# Editing a nanobody against an Arthrobacter GAF domain-containing protein

The starting design is a nanobody that sits against the strands and neighbouring loops of a GAF domain-containing protein from Arthrobacter. All structures and changes in binding here come from computation, not experiment.

Target sequence: MEISALQDVLISLEPLEDVMVGMIREGDVATALCFVPEAQTQAGDTGSAVRIEAGQDTGYVPVTNFPPDPADRTNLFDVGEDALRTKLPTCSST

Starting nanobody: QVQLVESGGGLVQAGGSLRLSCAASGSDSIFPAMGWYRQAPGKERELVAAIFSNGNALYADSVKGRFTISRDNAKNTVYLQMNSLKPEDTAVYYCNFKDRLGSTRRGRYEDYWGKGTPVTVSS

Numbering is sequential along each chain, with no antibody scheme. In the binder's CDR2, Phe52 covers a largely hydrophobic patch, while Ser53, Asn54 and Asn56 hydrogen-bond to the target backbone at Met20 and Val21. In CDR3, Lys98 rests against target Leu10 and Met23, and the binder's Arg100 forms a salt bridge with target Asp18.

## Phe52 to Asn

What happens when binder Phe52 becomes a small, polar asparagine? Predicted affinity is lower. The ring lies across target Leu10, Met20, Val21, Gly22 and Met23, and without it the mutant cannot be placed reliably. Lost hydrophobic contact is a likely cause.

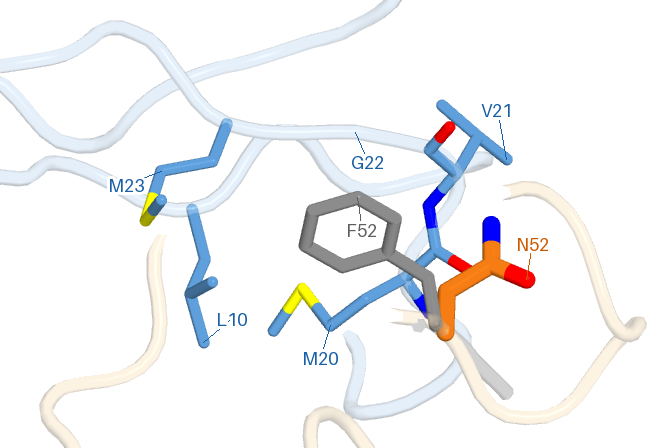
Phe52 to Asn on the earlier pose, with the old side chain gray, the new one orange, and target Leu10 and Met20 to Met23 blue. The close-ups each come from a single predicted structure, whose polar contacts are dashed; some don't hold up in repeat predictions, and the text doesn't count them.

## Phe52 to Asp

How does aspartate fare in place of binder Phe52? It is predicted to impair binding. No dependable pose emerges, but burying a charge on the ring's nonpolar patch would probably be costly.

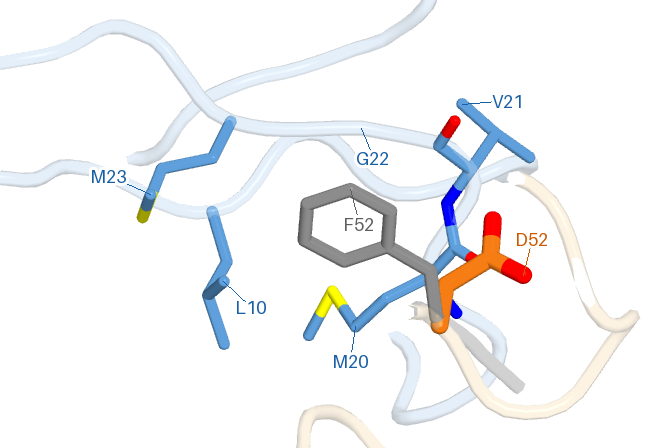
Phe52 to Asp on the earlier pose, beside target Leu10 and Met20 to Met23.

## Thr104 to Ile

What if Thr104, in CDR3, becomes isoleucine? Predicted affinity is much higher. Threonine only grazes target Phe66, Pro67 and Pro68, whereas in a shifted pose isoleucine lies against the target loop of Leu16, Glu17 and Asp18. Binder Arg105 also reaches target Leu16. The larger nonpolar side chain probably anchors CDR3 there, and this mutant becomes the best design so far.

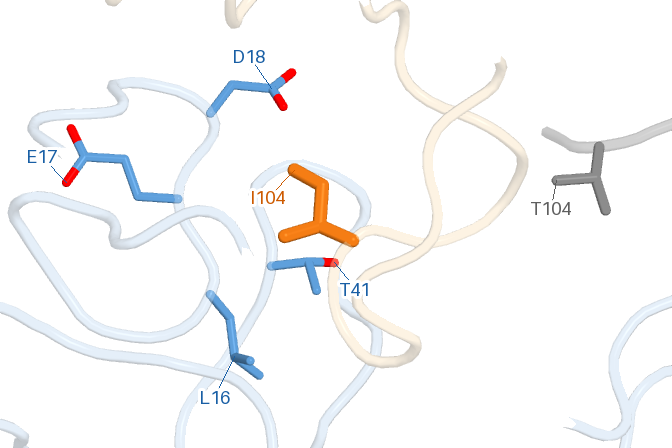
Thr104 to Ile in the new pose, with target Leu16, Glu17, Asp18 and Thr41.

## Lys98 to Ala

What comes of trimming binder Lys98 to alanine? The edit is predicted to impair binding severely. In the best design so far, lysine forms a salt bridge with target Asp8 and leans on target Leu10. Alanine has neither the charge nor the reach, which may explain why the mutant's placement is uncertain.

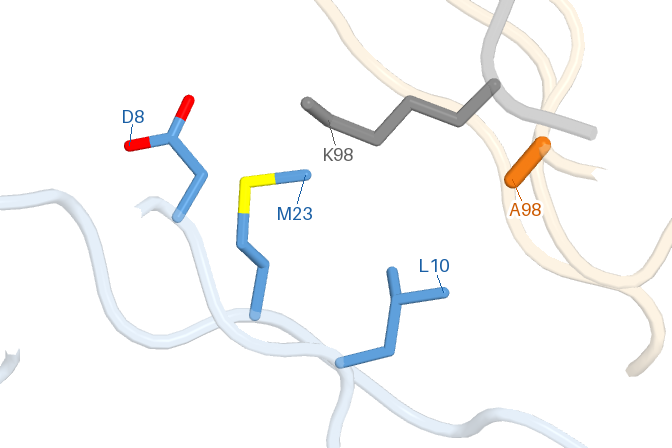
Lys98 to Ala, with target Asp8, Leu10 and Met23.

## Lys98 to Arg

And if binder Lys98 becomes arginine, which is also positive? Predicted affinity is lower. Arginine keeps the bridge to target Asp8 and the contact with Leu10, but binder Ile104 leaves its target loop. The bulkier group may disturb how CDR3 sits.

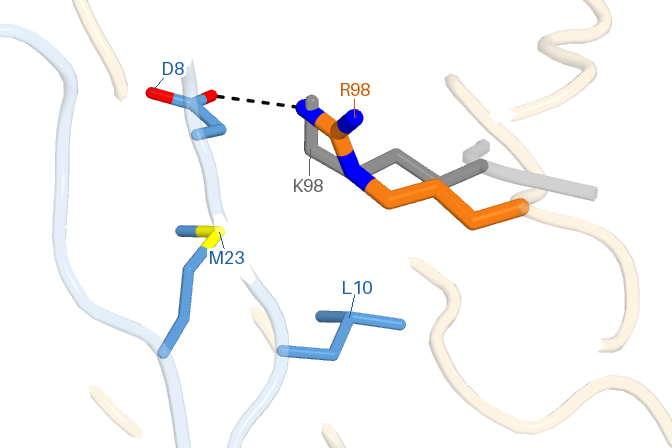
Lys98 to Arg, with target Asp8, Leu10 and Met23.

## Arg108 to Gly

What does replacing binder Arg108 with glycine do? It is predicted to impair binding. Arginine only brushes target Gln7, Arg73, Thr74 and Leu76, and glycine's contacts are similarly faint, so they do not explain the loss.

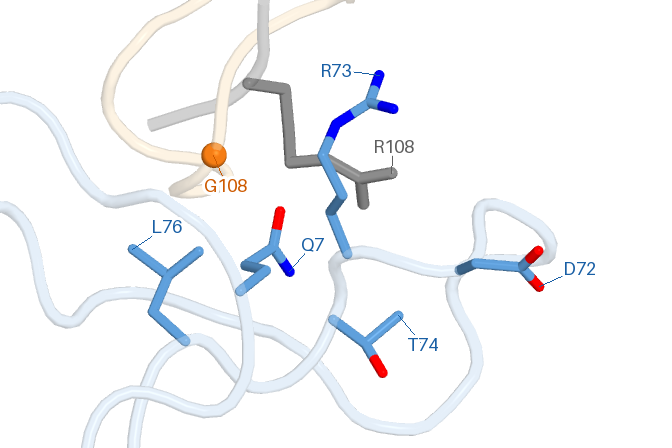
Arg108 to Gly, with target Gln7, Asp72, Arg73, Thr74 and Leu76.

## Phe52 to Met

How does a flexible, nonpolar methionine compare with binder Phe52? The mutant has lower predicted affinity. Methionine still touches target Met20, Val21 and Gly22 but misses Leu10 and Met23. The pose moves, and binder Arg100 loses its salt bridge. Hydrophobicity without the ring's shape seems insufficient.

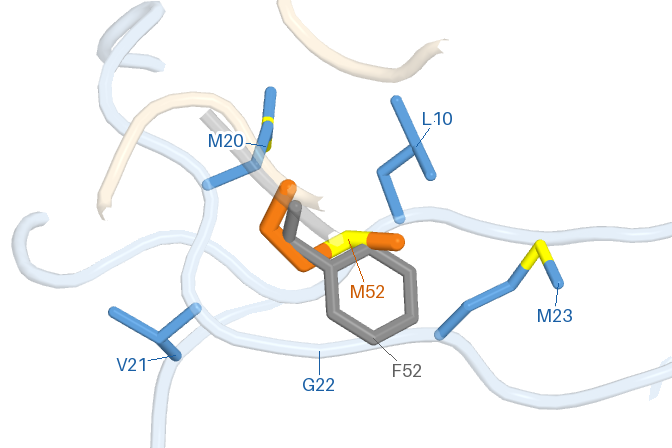
Phe52 to Met, with target Leu10 and Met20 to Met23.

## Arg106 to Glu

What if binder Arg106 becomes glutamate, reversing its charge? Predicted affinity is essentially unchanged. Both side chains merely skim the target around Pro62 and Leu76, suggesting that charge matters little here. The edit is not kept.

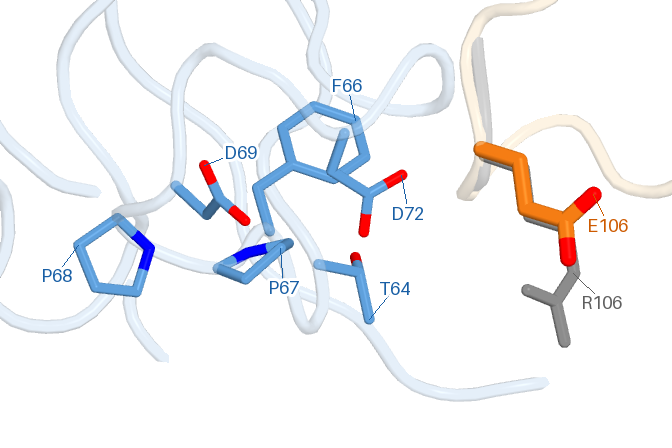
Arg106 to Glu, with target Thr64, Phe66 to Asp69, and Asp72.

## Gly107 to Asp

What follows when binder Gly107 becomes aspartate? The edit is predicted to impair binding. Glycine hardly meets the target, while aspartate presses against target Pro62 and Thr64. However, binder Ile104 loses target Leu16, Glu17 and Asp18, apparently a poor trade.

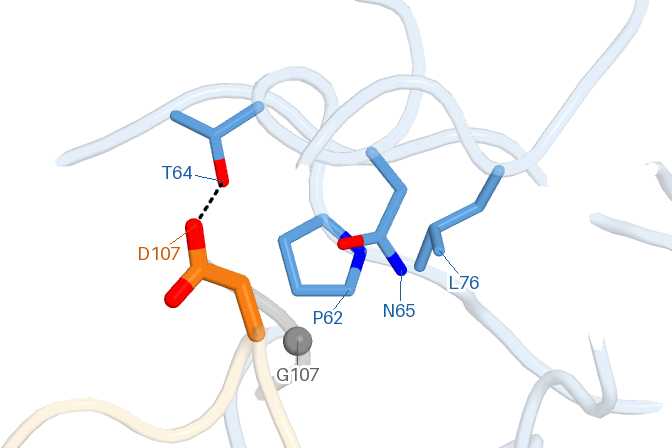
Gly107 to Asp, with target Pro62, Thr64, Asn65 and Leu76.

## Pro32 to Thr

How does CDR1 respond when Pro32 becomes threonine? Predicted affinity is far lower. Proline now only grazes target Leu10 and Met20. Threonine sits closer against that methionine, but the pose shifts and binder Asn54 loses its backbone hydrogen bond to it. Proline's rigidity may help position the neighbouring loops.

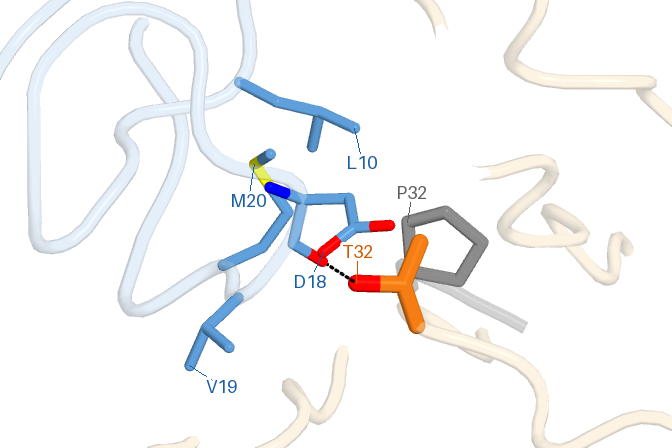
Pro32 to Thr, with target Leu10, Asp18, Val19 and Met20.

## Ser53 to Glu

What does glutamate do in place of binder Ser53? It is predicted to impair binding. Like serine, it hydrogen-bonds to the backbone of target Met20, and it adds contact with Val19. Yet binder Phe52 loses target Leu10 and Met20, and binder Asn54 loses its backbone bond, suggesting that the longer side chain unsettles CDR2.

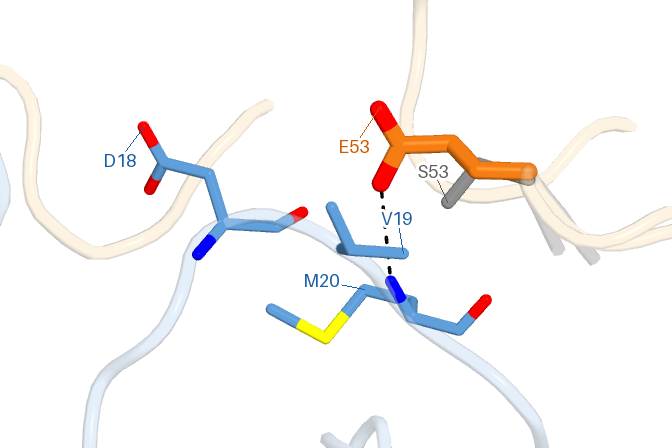
Ser53 to Glu, with target Asp18, Val19 and Met20.

## Phe52 to His

What if binder Phe52 becomes another ring, histidine? Predicted affinity is much lower, and the mutant has no trustworthy pose. A smaller, polar ring probably matches the patch around target Leu10 and Met23 poorly.

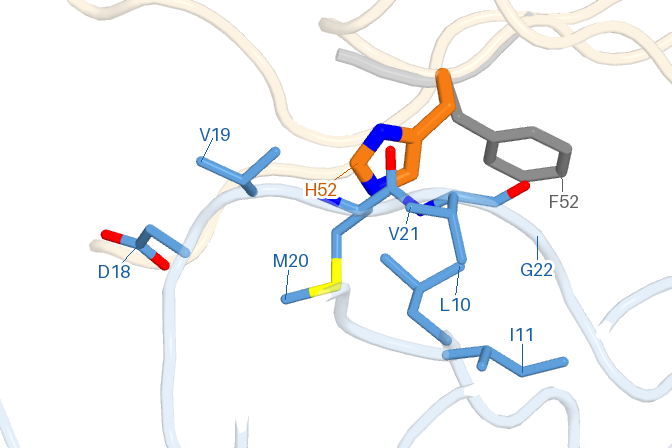
Phe52 to His on the earlier pose, with target Leu10, Ile11 and Asp18 to Gly22.

## Ser53 to Pro

What is the effect of turning binder Ser53 into proline? This is predicted to impair binding greatly. Serine bonds to the backbone of target Met20, whereas the mutant's position is unresolved. Proline lacks both a hydroxyl and an amide hydrogen and restricts the backbone, which could disrupt that pairing.

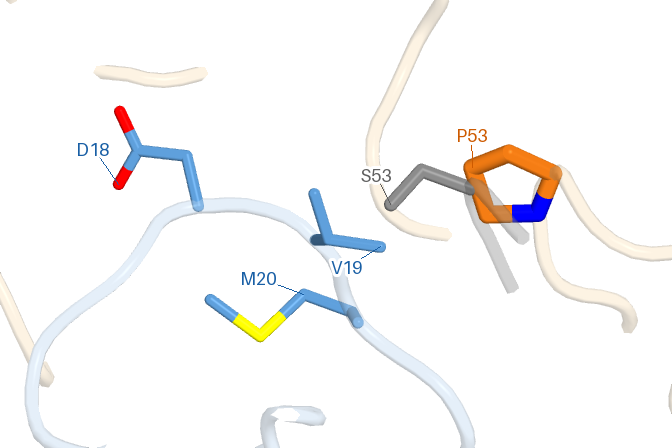
Ser53 to Pro, with target Asp18, Val19 and Met20.

## Ser53 to Phe

How about phenylalanine for binder Ser53? Predicted affinity is lower. The new residue touches target Val19 and pairs backbone to backbone with Met20, but binder Ile104 slips off target Glu17 and Asp18. Bulk here seems to cost contacts elsewhere.

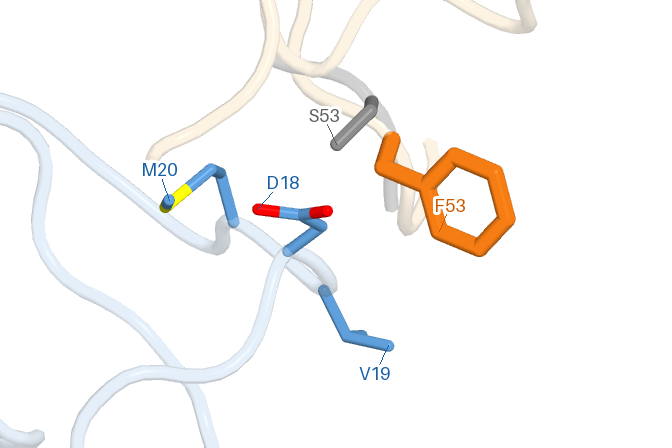
Ser53 to Phe, with target Asp18, Val19 and Met20.

## Phe52 to Tyr

What happens when binder Phe52 gains a hydroxyl, becoming tyrosine? The edit is predicted to impair binding sharply. There is no reliable pose to inspect, but the target patch under the ring may offer the hydroxyl neither room nor a partner.

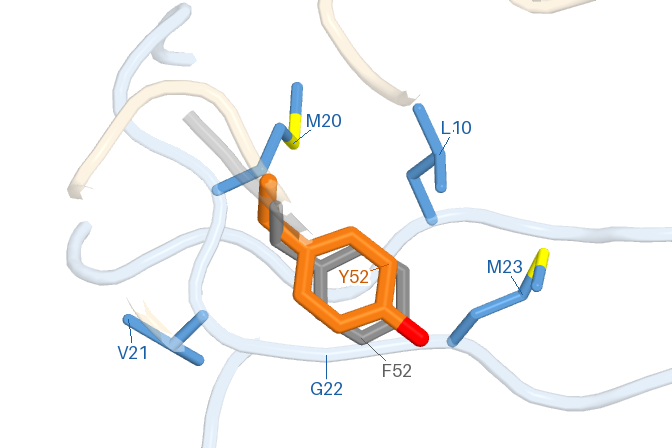
Phe52 to Tyr, with target Leu10 and Met20 to Met23.

## Gly107 to Ile

How does hydrophobic isoleucine fare in place of binder Gly107? Predicted affinity is far lower. Isoleucine reaches target Phe66, but the binder shifts and its Ile104 loses target Leu16 and Glu17. Together with the aspartate mutant, this suggests that CDR3 needs glycine's small size or flexibility.

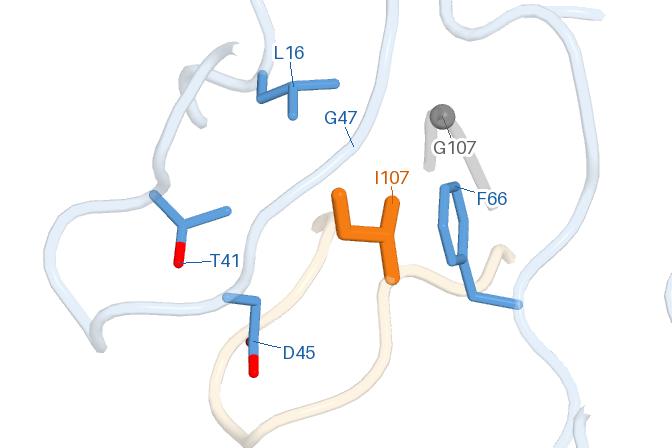
Gly107 to Ile in the new pose, with target Leu16, Thr41, Asp45, Gly47 and Phe66.

## Arg106 to Tyr

What does tyrosine do in place of binder Arg106? It is predicted to improve binding. Where arginine only skims the surface, tyrosine settles against target Thr64 and Asn65, and binder Arg105 gains contact with target Asp45. Since reversing the charge makes little difference, the ring's fit is the likelier cause. This mutant is now the best design so far.

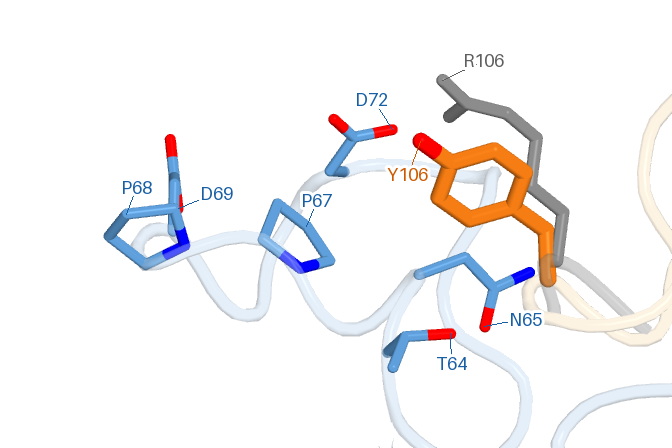
Arg106 to Tyr, with target Thr64, Asn65, Pro67 to Asp69, and Asp72.

## Asn54 to Ala

What comes of shortening binder Asn54 to alanine? Predicted affinity is higher, and the edit is kept. The hydrogen bond to target Met20 needs only backbone atoms and survives, as does contact with Val21. Binder Ile104 gains target Met20, although binder Asn56 trades its hydrogen bond for simple contact and binder Tyr106 loses target Asn65. These mixed changes give no clear reason for the gain.

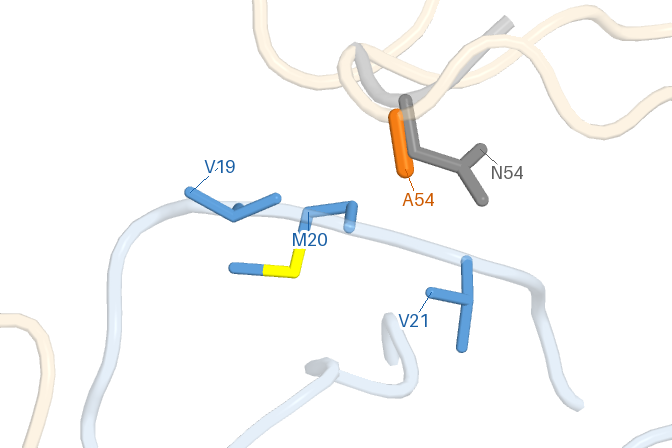
Asn54 to Ala, with target Val19, Met20 and Val21.

## Thr104 to Ile, Arg106 to Tyr and Asn54 to Ala together

The best design overall carries these three edits. Its predicted affinity is much higher than the starting design's, and its interface is modelled with confidence.

Final nanobody: QVQLVESGGGLVQAGGSLRLSCAASGSDSIFPAMGWYRQAPGKERELVAAIFSAGNALYADSVKGRFTISRDNAKNTVYLQMNSLKPEDTAVYYCNFKDRLGSIRYGRYEDYWGKGTPVTVSS

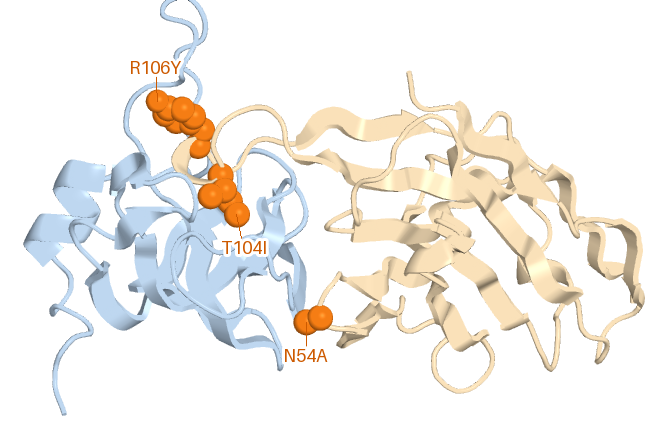
The final complex, with the target pale blue, the binder pale orange and the changed side chains as orange spheres.

What does this target want from a binder? In CDR2, the predictions favor phenylalanine at 52, spanning target Leu10 and Met20 to Met23, over every alternative tried, even other rings. Beside it they favor small residues, Ser53 and Ala54, that pair with the target backbone.

In CDR3, they favor Lys98, Arg100 and Arg108, which in the final model form salt bridges with target Asp8, Asp18 and Asp72, although Arg100 is never varied. They also favor nonpolar isoleucine at 104, against target Leu16 to Asp18, and tyrosine at 106.

They argue against bulk or proline at binder position 53, and against replacing its Pro32 or Gly107. A new local contact tends to come with lower predicted affinity when it pulls binder Phe52 or Ile104 away from its partners.